# Mutating a minibinder against a winged helix-turn-helix regulator

The target is a winged helix-turn-helix transcriptional regulator from Bacillota.

Target sequence: MIQSGDFCREITALTDALLHLCQRKEKHLLKHAGITSVELRALQAVEEKRQTMRELAQHLGLSPSRVTRVVDSLSRKNLIKREDCPEDRRLCPVVLTPQGLECLKLGEEVLYRFQEQATSCLAEGEKQEVLSVLRRFVKAMEKGMAGE

Starting binder: NPDEEAQRAFNLMLAAGYLQLVEEKLADRPDMAEKVEELRRRFEELAGDPDASSEEFAEFLRLLREANEQ

Computed backbone of the complex, before any changes:
Amino acid sequence: MIQSGDFCREITALTDALLHLCQRKEKHLLKHAGITSVELRALQAVEEKRQTMRELAQHLGLSPSRVTRVVDSLSRKNLIKREDCPEDRRLCPVVLTPQGLECLKLGEEVLYRFQEQATSCLAEGEKQEVLSVLRRFVKAMEKGMAGE
Amino acid sequence: NPDEEAQRAFNLMLAAGYLQLVEEKLADRPDMAEKVEELRRRFEELAGDPDASSEEFAEFLRLLREANEQ
Repeated sequence: MIQSGDFCREITALTDALLHLCQRKEKHLLKHAGITSVELRALQAVEEKRQTMRELAQHLGLSPSRVTRVVDSLSRKNLIKREDCPEDRRLCPVVLTPQGLECLKLGEEVLYRFQEQATSCLAEGEKQEVLSVLRRFVKAMEKGMAGE
Repeated sequence: NPDEEAQRAFNLMLAAGYLQLVEEKLADRPDMAEKVEELRRRFEELAGDPDASSEEFAEFLRLLREANEQ
């Protein structure tokens, strides 16, 4: 314990360190699966159910322009396609291609292996404690940031 | 066609990356060595075929996923 008695100072340092480590995880995903984290989340959302561009934006918490760029990037990689709907393109669902399904599964495997190795020094009881504490911490931060 | 060339480049990168992960996972599995060599040969065939389709790449990726699950 480097600092004691100052929760706000300590948690700020820890969350800064986590952000840096998550950036390394994102680089690893891009190197091995050729997609970004937001692209992976989009593929996951599309696998769960058929969604319009609007529904996908809401699901991902992205602006309409940002989700359009994500979908365009995935389409250029032949990972998703818009179903044919000539009347209003905003209402046409996006779906996975067969290539998109396999890229999704690879991306999930890459992240799983990375996380497994990164936390391999933790015993199973320690992993449960970390999950419990992190769930409470994230929920507390979400509540504290809500509406403000 | 530039879009088809970009898609092919992405397909090759994806297949090569996944094959590397499979080779690393199964490196200490002599019972799987022949299968891994077959997958490497299949990849080289795809890489050498400028007309390989997206469907052929998807099928190859599926085979890699199955091997990775061993």

All structures and binding changes here are computed predictions, not laboratory measurements.

## Round 1

p.Phe10Arg + p.Leu21His + p.Leu61Phe + p.Asn68Met ranks far below the starting design, which remains the reference. In the binder's first helix, Phe10 lies against target Gly34, Lys77 and Leu79, and Leu21 against target Arg113. In its third helix, Leu61 meets target Glu102, and Asn68 hydrogen-bonds to Glu109 and Arg113. The mutant has no reliable pose, so blame cannot be assigned.

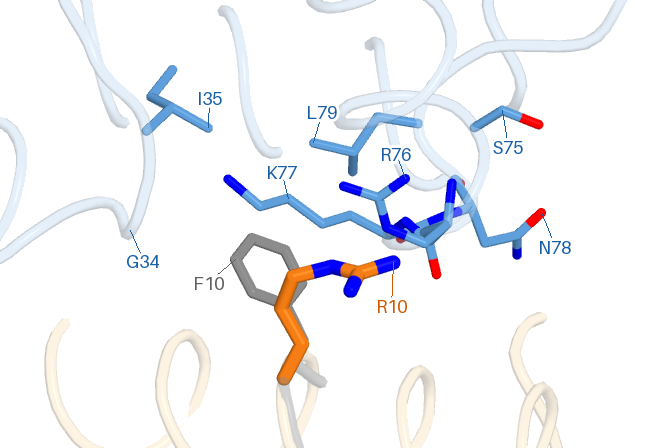
p.Phe10Arg overlaid on the earlier pose near target Gly34, Lys77 and Leu79, with the old side chain gray, the new orange and target residues blue. Each close-up shows one of several predicted models, with close polar atoms joined by dashes; the text goes by what most predictions agree on, which may be fewer bonds.

## Round 2

p.Leu21Gln + p.Lys25Glu + p.Phe57Thr + p.Arg62His brings a large predicted loss. Glu25 would remove a like-charge pairing with target Arg113, but Gln21 makes a hydrophobic contact polar. Binder Phe57 and Arg62 only graze the target. The model cannot place this mutant confidently, leaving the cause open.

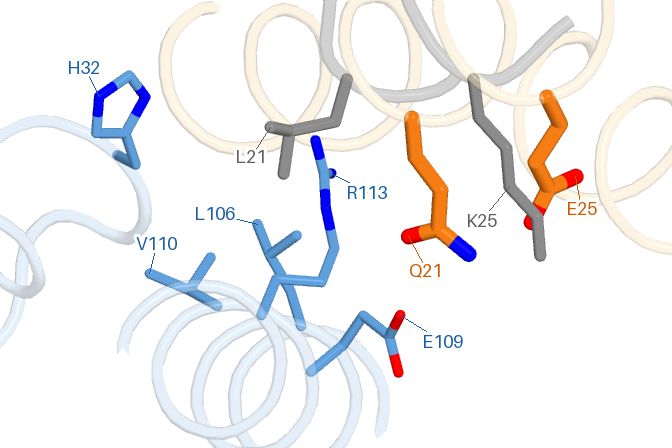
p.Leu21Gln + p.Lys25Glu with target Leu106, Val110 and Arg113.

## Round 3

p.Asn11Thr is expected to enhance affinity and becomes the reference. In the first helix, threonine keeps asparagine's hydrogen bond to target Gln99 and also packs against that residue. Its methyl group may supply the extra fit, apparently outweighing the loss of binder Met13's contact with Gly34 and Leu21's backbone hydrogen bond to Arg113.

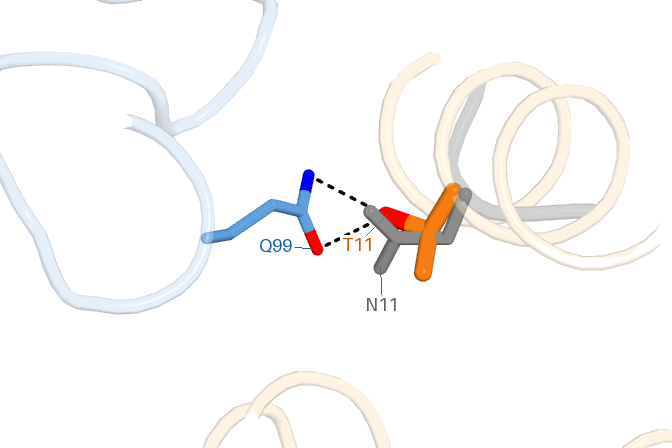
p.Asn11Thr beside target Gln99.

## Round 4

With p.Gln7Val + p.Phe10Ser, the design is much less likely to bind, by the model, and no dependable pose emerges. Valine cannot reproduce Gln7's hydrogen bond to the backbone of target Arg76, and serine lacks the ring that covers Gly34, Lys77 and Leu79. Either could matter.

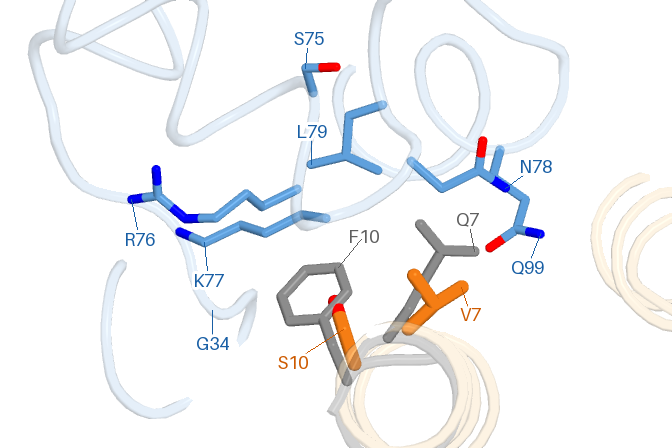
p.Gln7Val + p.Phe10Ser near target Gly34, Arg76, Lys77 and Leu79.

## Round 5

p.Leu14Ile + p.Leu21Tyr + p.Lys25Asp + p.Arg62Lys ranks far lower. In the reference, Leu14 rests on target Gln99 and Cys103, Leu21 and Lys25 lie near Arg113, and Arg62 meets Glu102. Without a trustworthy mutant pose, contacts cannot explain the result.

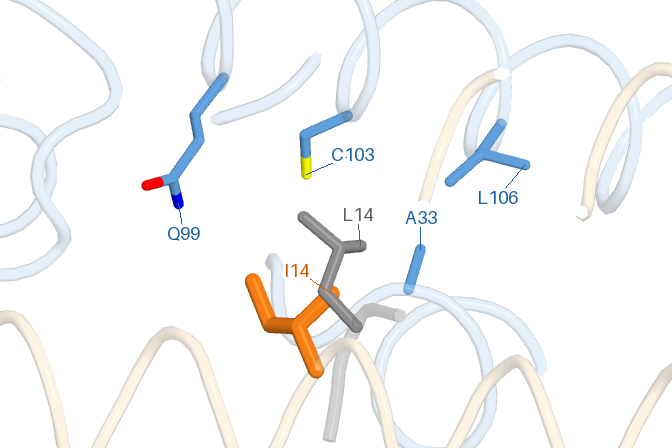
p.Leu14Ile among target Ala33, Gln99, Cys103 and Leu106.

## Round 6

p.Gln7Trp + p.Phe57Leu + p.Ala58Asp + p.Asn68Asp is expected to reduce affinity sharply, and its placement is uncertain. Trp7 adds bulk by the target's Asn78 loop, Asp58 puts charge where alanine met Pro98, and Asp68 could repel Glu109. These are plausible costs, but none is isolated.

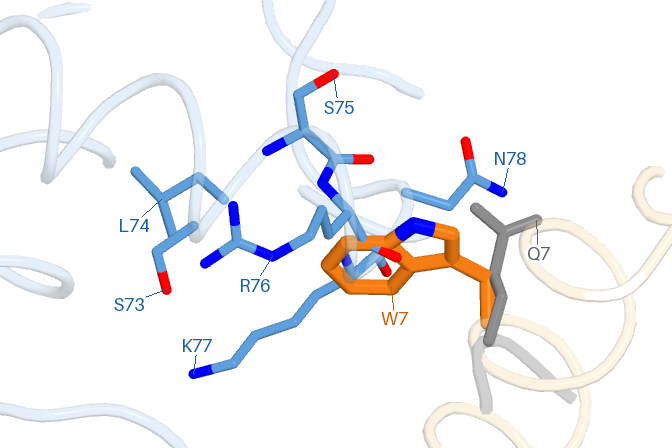
p.Gln7Trp overlaid on the earlier pose near target Arg76, Lys77 and Asn78.

## Round 7

p.Met13Gln + p.Tyr18Trp gives a predicted gain, and both mutations enter the reference. Tyr18 packed only against target Leu106. The larger tryptophan spans Lys105, Leu106 and Glu109 and hydrogen-bonds to the backbone of Glu102. Binder Glu24 also gains a salt bridge to Arg113. Gln13 merely brushes the target, so Trp18 seems the likelier contributor, though the two are tested together.

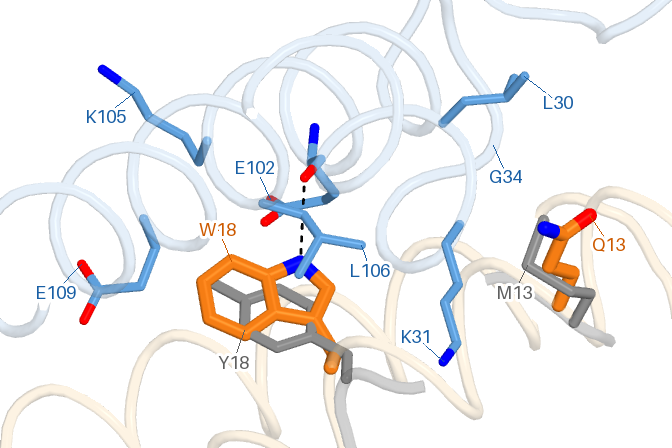
p.Met13Gln + p.Tyr18Trp with target Gly34, Glu102, Lys105, Leu106 and Glu109.

## Round 8

p.Leu14Ile + p.Lys25Gln leaves predicted binding about level and is not kept. Isoleucine retains leucine's contacts with target Cys103 and Leu106 but loses Gln99. Gln25, like the lysine, hardly reaches Arg113. Position 14 appears to tolerate a similar hydrophobic shape.

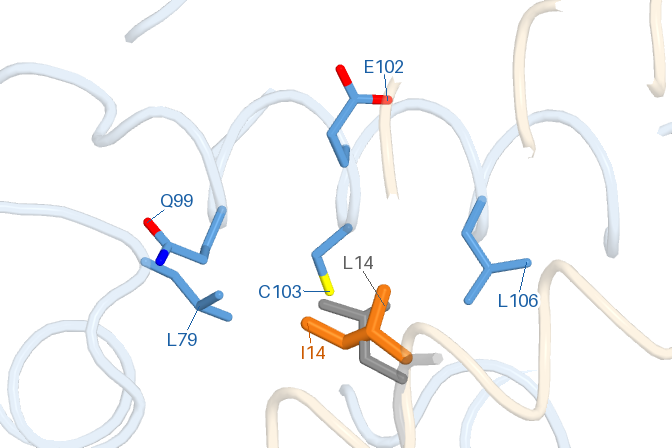
p.Leu14Ile near target Gln99, Cys103 and Leu106.

## Round 9

p.Gln7Thr + p.Ala58Leu ranks about the same, so the reference stands. The shorter Thr7 loosens contact with target Asn78, while Leu58 settles against Pro98. The effects may cancel, or both may be small.

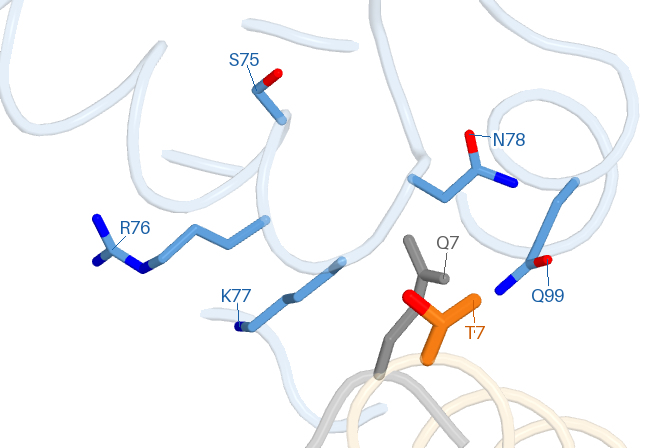
p.Gln7Thr near target Arg76, Asn78 and Gln99.

## Round 10

p.Gln7Met + p.Phe10Trp + p.Leu21Phe + p.Ala58Thr produces a predicted loss. Met7 still meets target Asn78, and Thr58 stays peripheral. Trp10 gains a hydrogen bond to the Lys77 backbone but leaves Leu79. Phe21 reaches Val110, yet Arg113 loses its polar links to binder residues 21, 24 and 68. Larger rings may fit these sites less well.

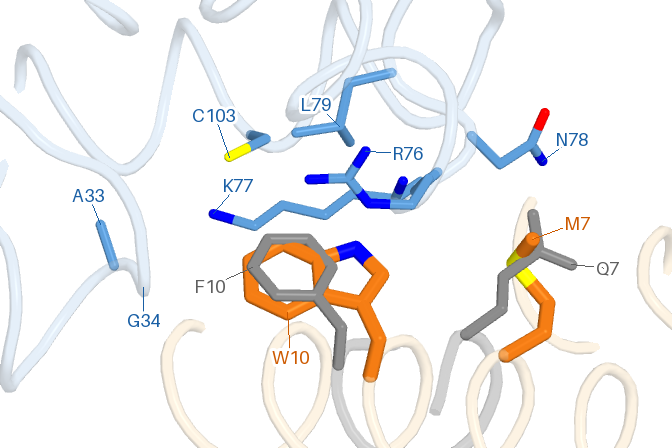
p.Gln7Met + p.Phe10Trp with target Gly34, Lys77, Asn78 and Leu79.

## Round 11

p.Lys25Gln alone makes no appreciable predicted difference and is set aside. Both side chains sit at the fringe of target Arg113, so there is probably little repulsion to relieve.

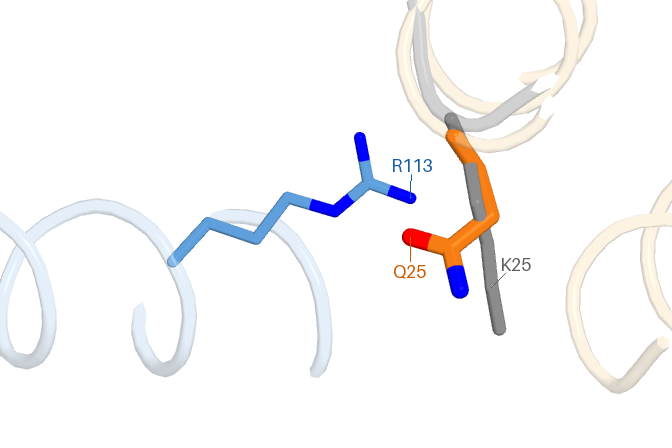
p.Lys25Gln beside target Arg113.

## Round 12

For p.Phe10Asn + p.Leu61Ile, the model predicts a large loss. Ile61 still packs against target Glu102, but the small, polar Asn10 keeps only Lys77, giving up Gly34 and Leu79. Lost hydrophobic cover is a likely cause, although Ile61 cannot be excluded.

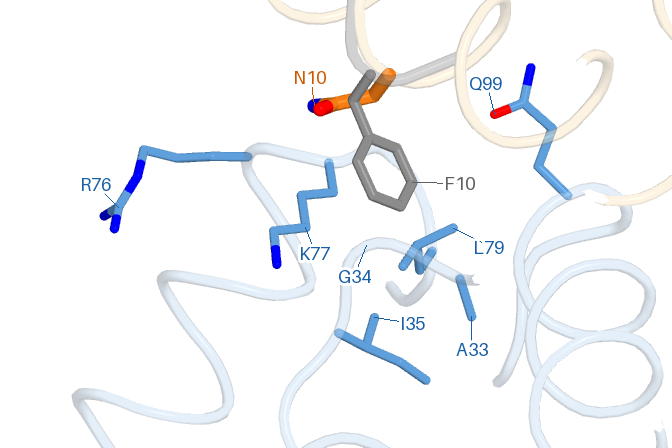
p.Phe10Asn near target Gly34, Lys77 and Leu79.

## Round 13

p.Trp18Tyr + p.Leu61Arg ranks far lower. Returning to tyrosine sacrifices the hydrogen bond to target Glu102's backbone and the packing against Lys105 and Glu109. Arg61 forms a salt bridge with Glu102, but that attractive-looking pair does not rescue the combination.

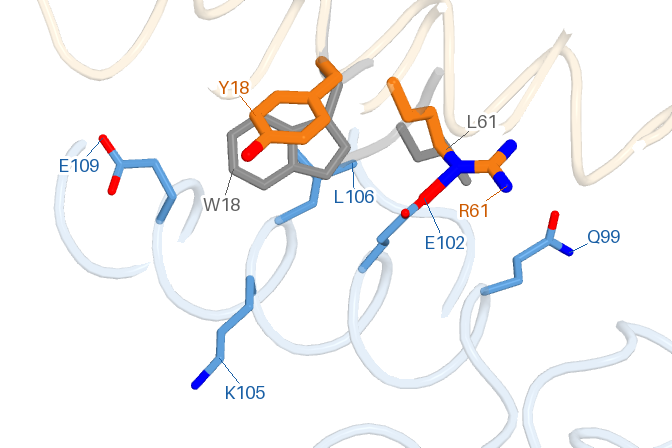
p.Trp18Tyr + p.Leu61Arg with target Glu102, Lys105, Leu106 and Glu109.

## Round 14

p.Leu21Glu makes binding much less likely, by the model. Leucine lay against target Leu106, Glu109 and Arg113. Rather than pairing with Arg113, glutamate hydrogen-bonds to His32 in a shifted pose, and binder Leu14 leaves Gln99 and Cys103. The site seems to need nonpolar packing despite the charges around it.

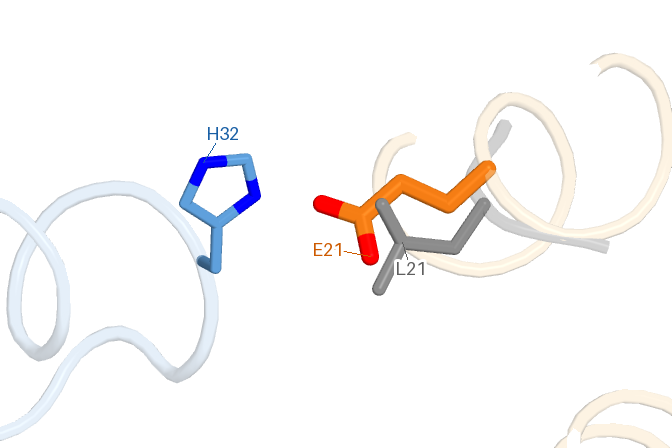
p.Leu21Glu beside target His32, with the old binder overlaid on the new pose.

## Round 15

p.Gln7Asn + p.Gln20Ser + p.Glu24Lys + p.Ala58Lys yields a large predicted loss. Asn7 gains a hydrogen bond to target Asn78, while Ser20 and Lys58 make no lasting contact. Lys24 trades the Arg113 salt bridge for a hydrogen bond to Gln117, and binder Trp18 loses its bond to Glu102. Reversing the charge beside Arg113 is a reasonable suspect.

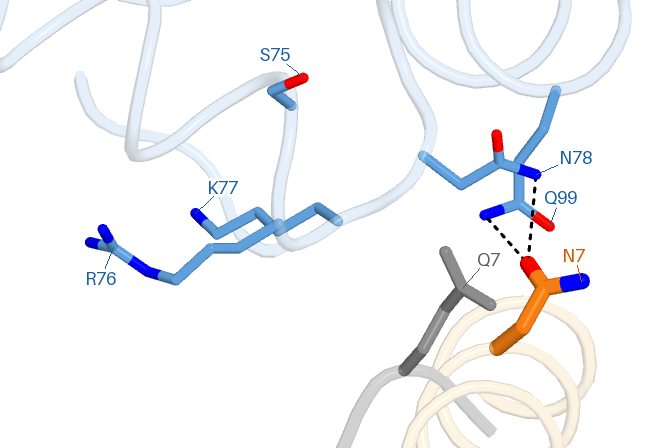
p.Gln7Asn near target Arg76, Lys77 and Asn78.

## Round 16

p.Lys25Gln + p.Met32Leu + p.Ser54Asn + p.Leu61Met ranks higher and becomes the reference. The flexible Met61 reaches target Gln99 as well as Glu102, and Gln25 now hydrogen-bonds to Arg113. Binder Leu32 sits in a loop without steady target contact, and Asn54 only skims Asn78 and Gln99. Since Gln25 alone was neutral, the gain probably involves another mutation, perhaps Met61.

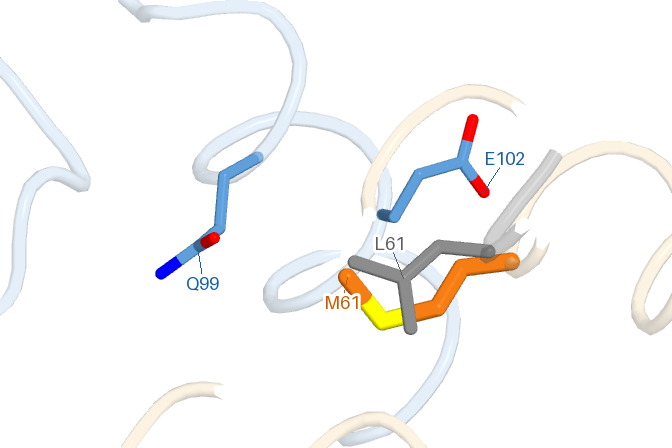
p.Leu61Met beside target Gln99 and Glu102.

## Round 17

p.Trp18Lys is expected to reduce affinity greatly. Lysine forms a salt bridge with target Glu102 and still touches Leu106, but loses the backbone hydrogen bond and the Lys105 contact. Binder Leu21 also leaves Leu106. A charge pair appears to be a poor substitute for the broad indole ring.

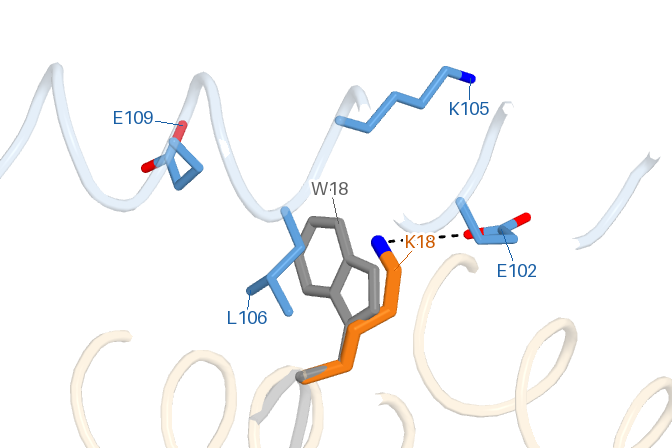
p.Trp18Lys with target Glu102, Lys105 and Leu106.

## Round 18

p.Phe10Met ranks lower. Methionine holds target Lys77 and Leu79 but releases Gly34 and Ile35, and the binder's Trp18 hydrogen bond and Glu24 salt bridge disappear. Hydrophobicity alone seems insufficient here, and phenylalanine's flat shape probably matters.

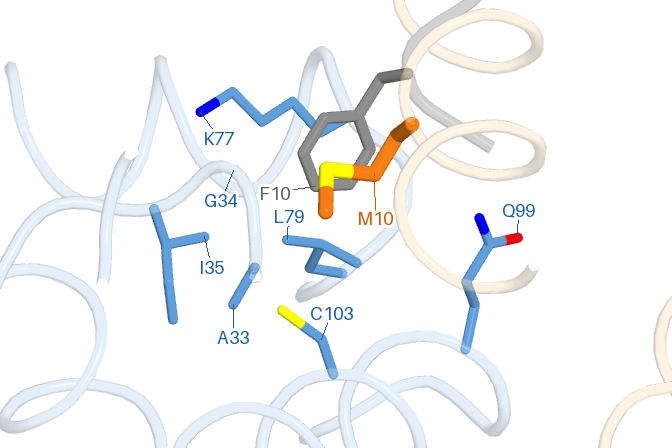
p.Phe10Met near target Gly34, Ile35, Lys77 and Leu79.

## The final design

The best design comes from round 16 and carries p.Asn11Thr + p.Met13Gln + p.Tyr18Trp + p.Lys25Gln + p.Met32Leu + p.Ser54Asn + p.Leu61Met. It ranks far above the start, with a confidently predicted interface.

Final binder: NPDEEAQRAFTLQLAAGWLQLVEEQLADRPDLAEKVEELRRRFEELAGDPDASNEEFAEFMRLLREANEQ

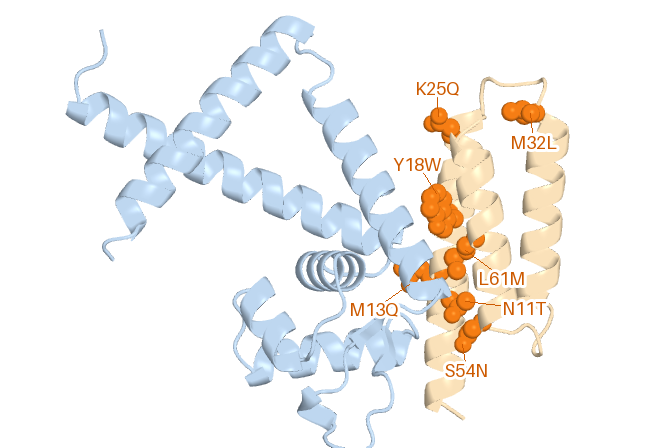
The final complex, with the target pale blue, the binder pale orange and side chains that differ from the start as orange spheres.

## What the target wants

The predictions favor a first helix with well-fitted hydrophobic side chains: Phe10 over target Gly34, Ile35, Lys77 and Leu79; leucine or isoleucine at 14 against Cys103; Trp18 across Lys105 and Leu106, bonded to the Glu102 backbone; and Leu21 between Leu106 and Arg113. Thr11 suits target Gln99 by both packing and hydrogen bonding.

With less direct evidence, they favor binder Met61 against Gln99 and Glu102, Arg65 paired with Glu102, and acidic or neutral polar groups at 24, 25 and 68 around Arg113, specifically glutamate, glutamine and asparagine. Binder positions 7 and 58 appear to allow some variation.

By the model, avoid replacing Phe10, shrinking Trp18 or putting glutamate at 21. Above all, avoid trading close packing for a salt bridge: both mutants that added one to target Glu102 rank far lower.